Designing a minibinder against riboflavin synthase from Pyramidobacter

The target is riboflavin synthase from Pyramidobacter, the enzyme that makes vitamin B2. The site combines two helices near the end of the chain shown with short strands, neighboring loops and the N-terminus.

Target sequence: MFTGLVEAVGTIVSVSRRGDVTVFRVGSPFAGELKRGESVAVSGVCTTVTECDGVSFAVELTGETMSVSRFSFVTAGERVNLERALPADGRLDGHFVAGHVDGTALVMSLRRGRHAAELWLNLPPELTRYVVRKGSLCVDGVSLTVAAVEGNACSAAVIPETLARTTLGTLAAGKRVNVETDLIARYVEKLMGLEAPRGSSEASGTLTREKLAQMGW

Starting binder, three helices in 69 residues: GSSSSEEDYEELKNIIIKILKENGVNVKTKEEAKDYFFKFFGKQLKSMTEEEIKVLFEVFAEALKELQQ

Folding the sequences together gives this model.
């Protein structure tokens, strides 16, 4: 599993078809530490290393993964965000990220402000229900906090360090990004039997350790 | 049955078990369990209702119970 905390930016070296899969070779600053069979998130897509040569690694994407992600449009030279799978002693400083991209969003704008950039995305309508203010959204493998939701659009604040250390700093209107909604929130909603977004979700800060003690904890 | 609720419950529990296992969680008290819950899910809780948080915590508690059998 992944956290949405990008370790490095890689570059697509080559893209080729091999039967029913598409093979991507990715240049990576940590490629010398990888071995066959390791999991790496490539701009939010969970992949398995099939080859490595010390400076790059290869992964295979299925037709399904190609159809739901921006990798249908990726060519050699393009940059990608890289994160290795969470180690045994890892910490969830971001949020839980499965690496199963739910779809793509269209970048509407990236506007730099005094303390952070404001990234606006237009999402597929079927994903908007899982995007709420102050919730988590994984964008090209980067864990972001949602600042605003307006119809099928949402915004996130992107701090300068994230702009500098990820591909998000180079986004512009018209670019597509991979998106994965918060998996924990999705399953909680399904378990509650909810079909529509809870737009009136009130402050979760009312549930405290004292209230849990009253529940017998 | 073909209830999706049972499948969704099991999937959420398995995700939580994976998180607990990957972080070497070993809980001895209810206070420690609450500490881990808020540590791992505190960010997500900001966008949830109290009822949703109770459901998540109940699944979390069952995940702990299963892990420490």
């Amino acid at each position: 599993m992944f956290t949405g905390l990008v370790e490095a930016v890689g570059t697509i070296v080559s893209v080729s078809r091999r039967g029913d899969v598409t093979v991507f070779r990715v240049g990576s600053p940590f490629a010398g530490e990888l071995k066959r069979g390791e999991s790496v998130a490539v701009s939010g897509v969970c992949t398995t290393v099939t080859e490595c040569d010390g400076v790059s690694f290869a992964v295979e994407l299925t037709g399904e993964t190609m159809s739901v992600s921006r990798f249908s449009f990726v060519t050699a030279g393009e940059r990608v965000n890289l994160e290795r799978a969470l180690p045994a002693d890892g910490r969830l400083d971001g949020h839980f990220v499965a690496g199963h991209v739910d779809g793509t969003a269209l970048v509407m704008s990236l506007r730099r402000g005094r303390h952070a950039a404001e990234l606006w995305l237009n999402l597929p309508p079927e994903l908007t229900r899982y995007v709420v203010r102050k919730g988590s959204l994984c964008v090209d493998g980067v864990s972001l906090t949602v600042a605003a939701v307006e119809g099928n659009a949402c915004s996130a604040a992107v701090i300068p360090e994230t702009l500098a250390r990820t591909t998000l700093g180079t986004l512009a209107a018209g670019k597509r990004v991979n998106v994965e909604t918060d998996l924990i929130a999705r399953y909680v909603e399904k378990l509650m039997g909810l079909e529509a977004p809870r737009g009136s979700s009130e402050a979760s800060g009312t549930l405290t350790r004292e209230k849990l003690a009253q529940m017998g904890w | 049955g073909s209830s999706s609720s049972e499948e969704d419950y099991e999937e959420l529990k398995n995700i939580i078990i994976k998180i607990l296992k990957e972080n070497g969680v070993n809980v001895k008290t209810k206070e420690e369990a609450k500490d881990y819950f808020f540590k791992f899910f505190g960010k997500q809780l900001k966008s949830m209702t109290e009822e949703e948080i109770k459901v998540l915590f109940e699944v979390f508690a069952e995940a702990l119970k299963e892990l420490q059998q």

The binder's first helix lies along the target's M1, F96 and Y187, while its second and third meet the target's I184, V188, L212 and W217. All structures and binding effects here come from computation, and none has been tested experimentally. Each mutant is made from the best design so far and compared with it.

The first mutant combines Q44T, S47G, I53S and K54I, and predicted binding is improved. In helix 2, Q44 only grazes the target, whereas the shorter, branched threonine hydrogen-bonds to the target's D182 and packs against I184 and A185. Position 47 stays marginal, and in helix 3, positions 53 and 54 keep their target partners, L207 and M215. The threonine is a plausible source of the gain, though it is not tested alone. All four are carried forward.

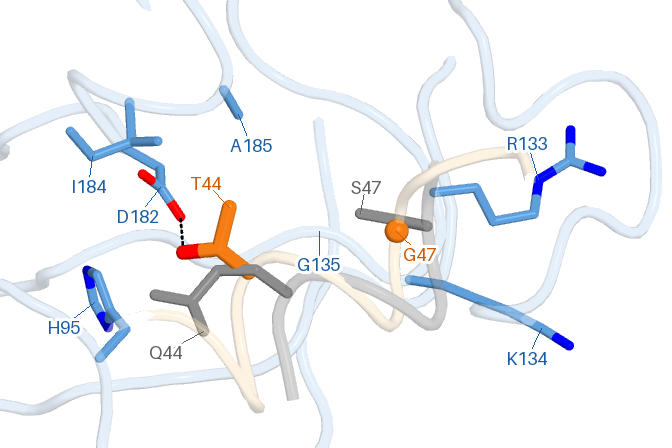
Q44T and S47G near the target's K134, D182, I184 and A185, with old side chains gray, new ones orange and target residues blue. The close-ups each come from a single predicted structure, whose polar contacts are dashed; the text goes by what most predictions agree on, which may be fewer bonds.

With N23Q, V55E, L56N and A61L, the modelled interaction gets much weaker, and no reliable pose emerges. The binder's V55 and L56 had covered the target's M192, I184 and V188, a greasy surface that should suit glutamate and asparagine poorly. N23 had been peripheral and A61 had rested on the target's W217, and either change could also contribute. The mutant is dropped.

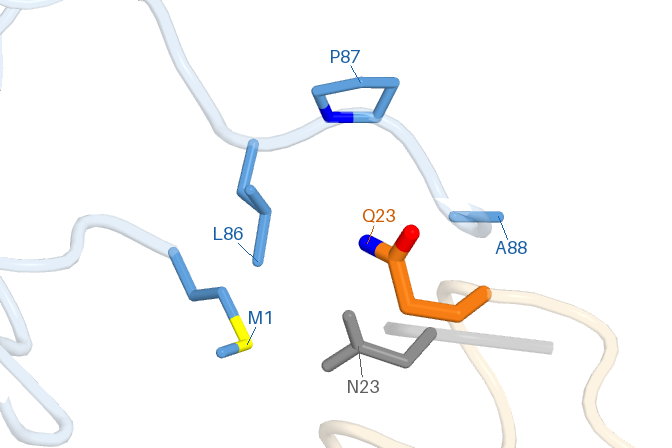
N23Q, laid onto the earlier design's pose, near the target's M1, L86, P87 and A88.

I15P, T44Y, K46S and F57W together reduce predicted binding. The pose shifts, and proline 15 keeps the target's Y187 but loses L183; it may also distort helix 1. Tyrosine 44 retains the bond to the target's D182 and reaches further, to V132 and S136, while the other two positions change little. The added contacts do not rescue the combination, which is discarded.

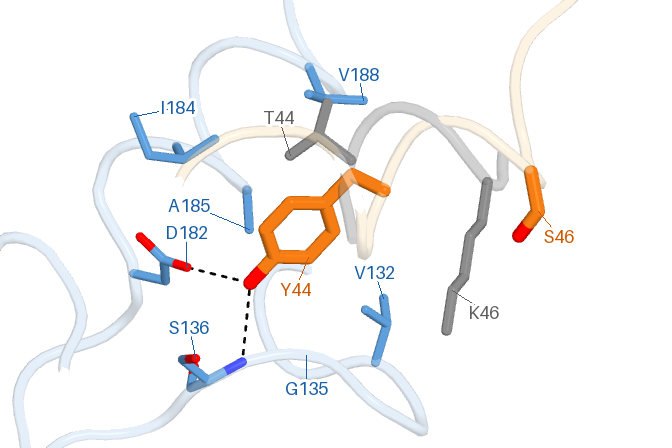
T44Y and K46S, with the old binder laid onto the new pose, near the target's S136, D182 and I184.

F40L leaves predicted binding essentially unchanged. The phenylalanine in helix 2 touches the target's M1 and L92, and leucine keeps only L92. An aromatic ring seems dispensable here, but with nothing gained, F40 stays.

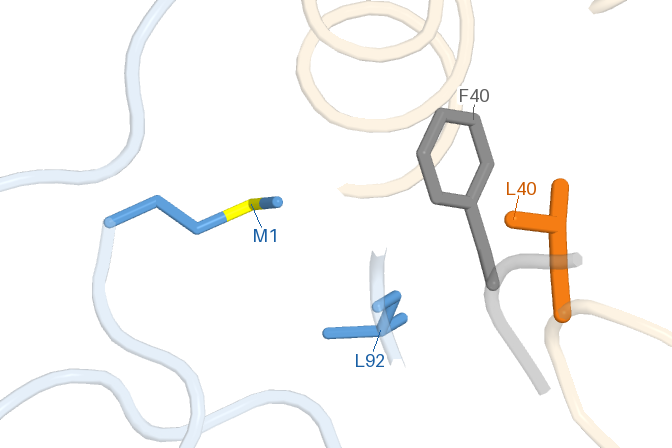
F40L beside the target's M1 and L92.

The modelled interaction gets weaker with G47D and E52R. Aspartate 47 touches the target's K134, and arginine 52 trades a salt bridge to the target's R198 for one to E189. Meanwhile the binder's T44 lets go of the target's D182, which may be the real cost. Neither substitution is kept.

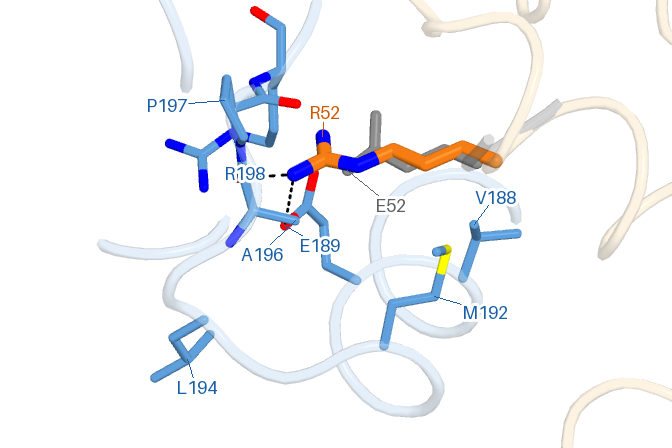
E52R near the target's V188, E189, M192 and R198.

Next come Y9R and K34R, and the modelled interaction gets stronger. Arginine 9 packs against the target's L191, as tyrosine did. Arginine 34 preserves the lysine's contacts with the target's L212 and W217, including a backbone hydrogen bond, and adds R209, although the binder's E31 loses its salt bridge to that residue. The broad guanidinium group may cover this patch better, but the two effects cannot be separated. The pair joins the best design so far.

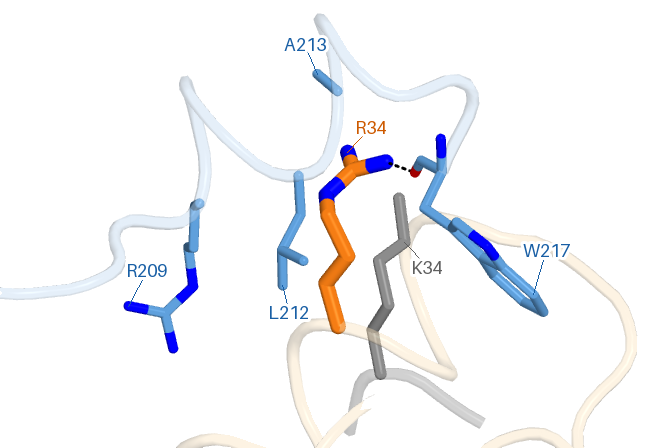
K34R beside the target's R209, L212 and W217.

Predicted binding is sharply reduced by N23Y, K39I, K46R and E51R. Position 23 moves from the target's A88 to F96, and isoleucine 39 gives up the lysine's hydrogen bond to the target's G90 backbone. The new arginines touch the target's K134 and M192. The binder's K43 also loses its bonds to the target's S143, suggesting that helix 2 sits less well. The mutant is set aside.

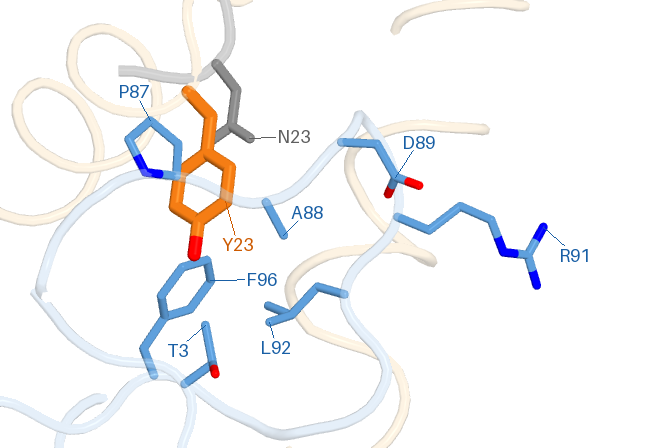
N23Y near the target's A88, L92 and F96.

E22F alone makes the modelled interaction much weaker. The glutamate in helix 1 only brushes the target's M1, while the phenylalanine packs against L86, and again the binder's K43 parts from the target's S143. A bulky ring at this edge may gain a local contact at the expense of the fit elsewhere. E22 is retained.

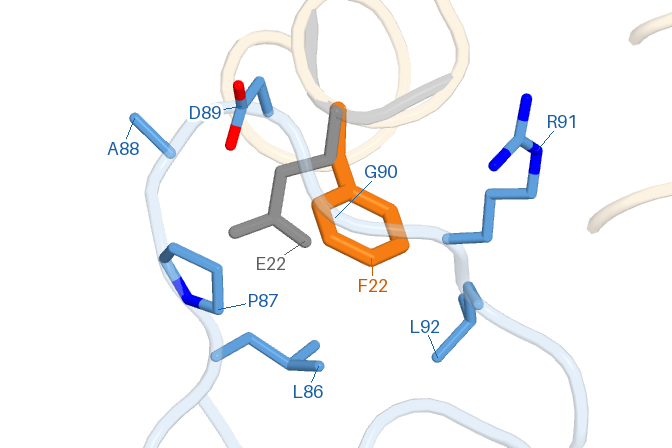
E22F, with the old binder laid onto the new pose, beside the target's L86 to L92 loop.

For I15L, E22K, F38L and K43G, predicted binding is reduced. Leucine 15 adds the target's L183 and I184, and position 22 remains marginal. In helix 2, however, leucine 38 cannot match the phenylalanine's reach to the target's L207 and T208, and glycine 43 has no side chain to bond with S143. Either loss could explain the result, and none of the four is kept.

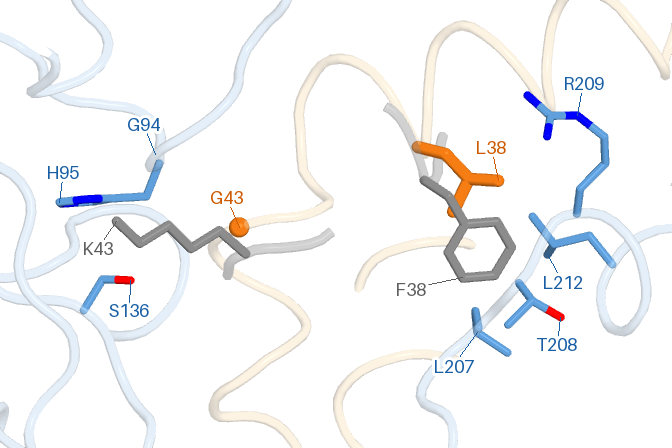
K43G and F38L near the target's G94, H95, L207 and L212.

The single substitution E50Q weakens the modelled interaction. E50, in helix 3, forms a salt bridge with the target's K211, while the similarly sized but neutral glutamine makes only glancing contact. The charge pair appears to matter, and E50 stays.

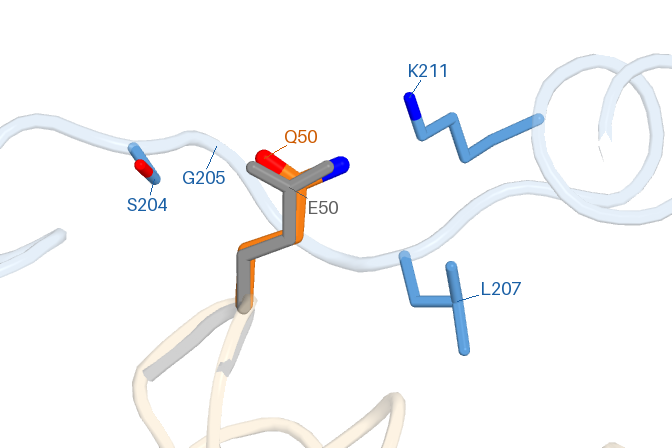
E50Q near the target's S204, G205 and K211.

R9D with N23Q greatly reduces predicted binding and leaves the pose unresolved. R9 had lain against the target's L191, and N23 against A88. A short, charged aspartate is an unlikely replacement for arginine's long stem, but N23Q is common to both mutants that have lacked a reliable pose, so it is also suspect. Both are discarded.

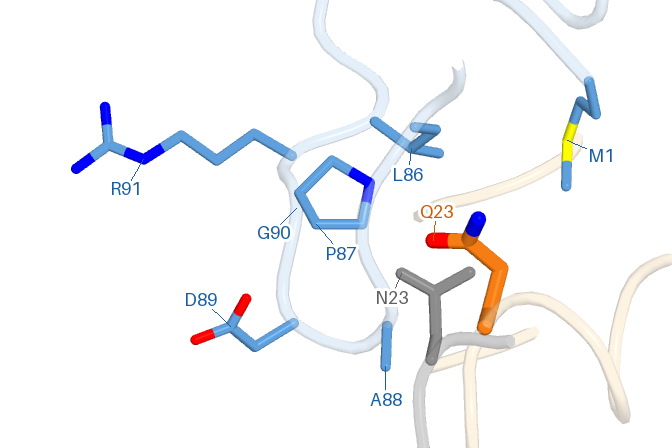
N23Q near the target's M1, P87 and A88.

With L12F, I19F, E50D and L56I, the modelled interaction is far weaker. The phenylalanines in helix 1 extend to the target's I184, L191 and L92, and isoleucine 56 keeps the leucine's partners. The shorter aspartate 50 bonds to the target's backbone at T206 and L207 instead of pairing with K211, and the binder's K43 loses the target's S143. Those lost polar links may outweigh the extra packing. The mutant is dropped.

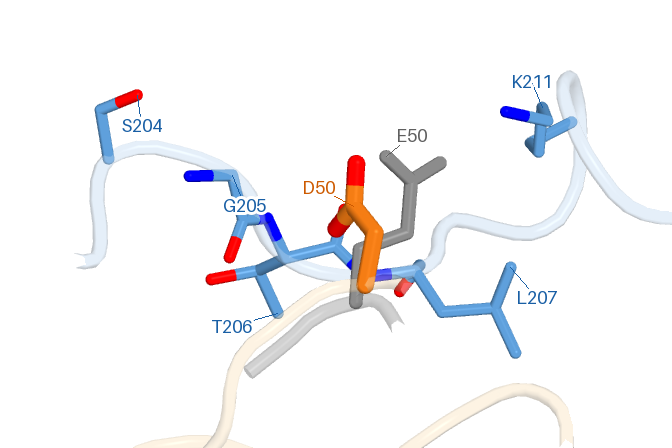
E50D near the target's T206, L207 and K211.

D8A and A61L reduce predicted binding. Alanine 8 still touches the target's K190 and L191 but cannot form the aspartate's salt bridge with K190, while leucine 61 meets the target's W217 as alanine did. The missing charge is one likely cause, and extra bulk at 61 is another. Neither is carried forward.

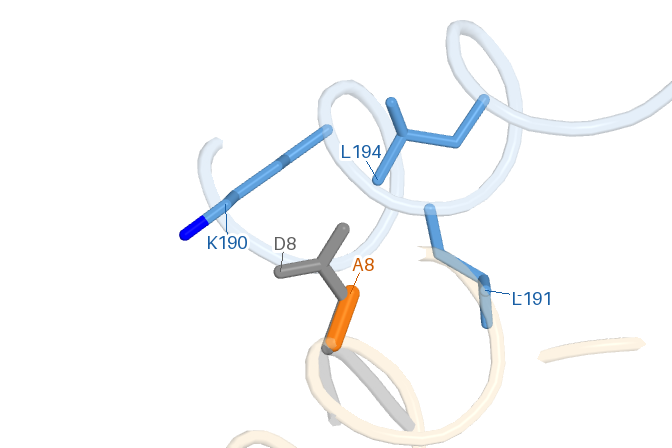
D8A, with the old binder laid onto the new pose, beside the target's K190, L191 and L194.

E52M improves predicted binding. At this stage the glutamate in helix 3 packs only against the target's V188, whereas methionine spans V188, E189 and M192. A flexible, uncharged side chain probably suits this largely nonpolar surface, and it avoids placing one acid beside another. This becomes the best design so far.

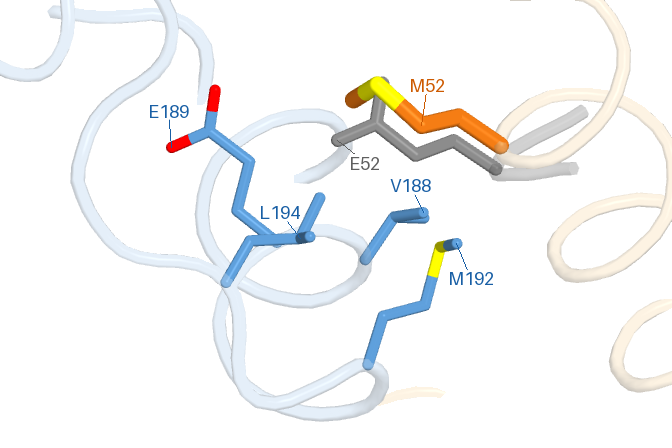
E52M beside the target's V188, E189 and M192.

The modelled interaction gets weaker with I19F and T49D. Phenylalanine 19 has the same target partners as isoleucine, M1 and F96, and aspartate 49, in a binder loop, gains a salt bridge with the target's R198. The binder's L12 slips off the target's I184, but otherwise the contacts offer little explanation. The pair is not kept.

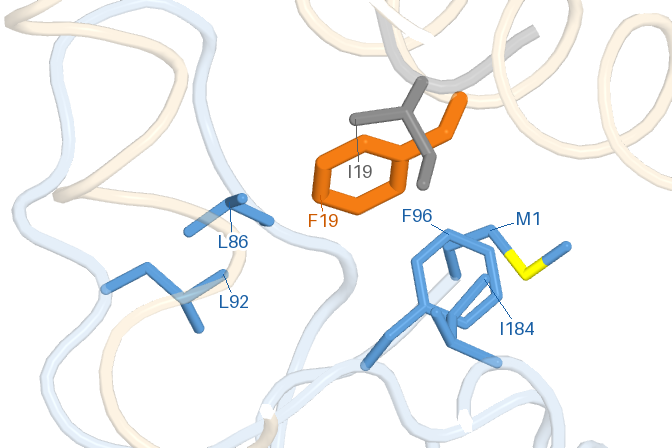
I19F near the target's M1, L92 and F96.

Y36Q makes no appreciable difference to predicted binding. Neither side chain at this helix 2 position holds a steady contact with the target, which fits the neutral result. Y36 remains.

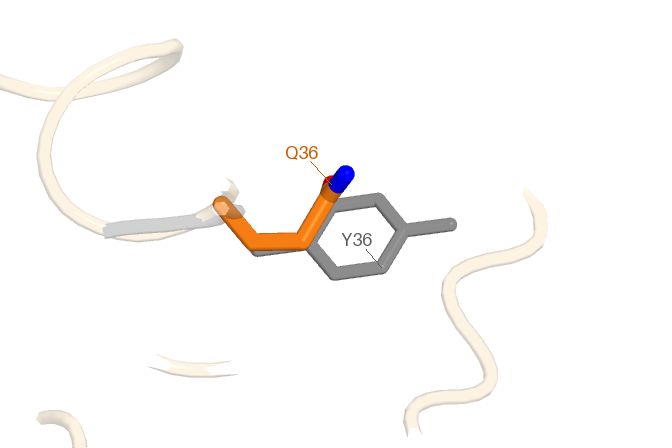
Y36Q, with no target residue close enough to be drawn.

D8F, I15R, K46A and A61L together make the modelled interaction much weaker. Phenylalanine 8 gains the target's Y187 and L194 but forfeits the K190 salt bridge. Arginine 15 hydrogen-bonds to the target's Y187, yet brings a charge against the F96 ring, and the binder's I19 and F40 lose the target's F96 and L92. Positions 46 and 61 change little in their contacts. Disturbed packing around helix 1 is a reasonable guess, and the mutant is discarded.

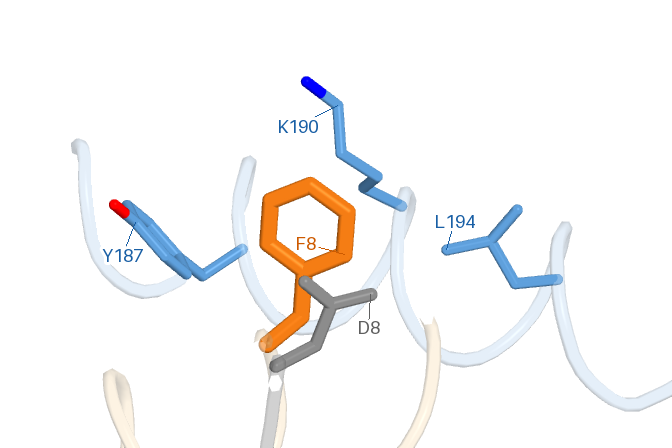
D8F, with the old binder laid onto the new pose, beside the target's Y187, K190 and L194.

The best design overall carries Y9R, K34R, Q44T, S47G, E52M, I53S and K54I. Its predicted binding is greatly improved over the start, and its interface is modelled with confidence.

Final binder: GSSSSEEDREELKNIIIKILKENGVNVKTKEEARDYFFKFFGKTLKGMTEEMSIVLFEVFAEALKELQQ

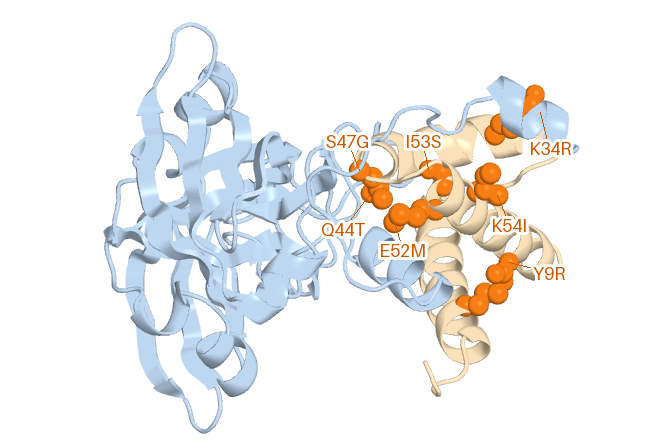
The final complex, with the target pale blue, the binder pale orange and side chains that differ from the start as orange spheres.

For this target, the predictions favor nonpolar coverage of the helix running from I184 to M192, supplied by the binder's L12, F41, M48, M52, V55 and L56. Methionine at 52 is the one gain isolated by a single substitution. The binder's I15 and I19 cover the target's F96, while its R34, F38, F57 and a small A61 surround the target's L212 and W217.

Around that packing, the models favor specific polar partners on the binder: threonine at 44 for the target's D182, lysine at 43 for S143, glutamate at 50 for K211 and aspartate at 8 for K190. Of these, only the glutamate is tested alone. Binder positions 36 and 40 tolerate the substitutions tried.

The predictions argue most directly against a bulky ring at binder position 22 or a neutral amide at 50. Less certainly, because they come in combinations, they disfavor replacing N23 or I15, enlarging I19 or A61, and putting polar side chains at 55 and 56. Extra contacts repeatedly fail to improve predicted binding when the existing hydrogen bonds and salt bridges are lost.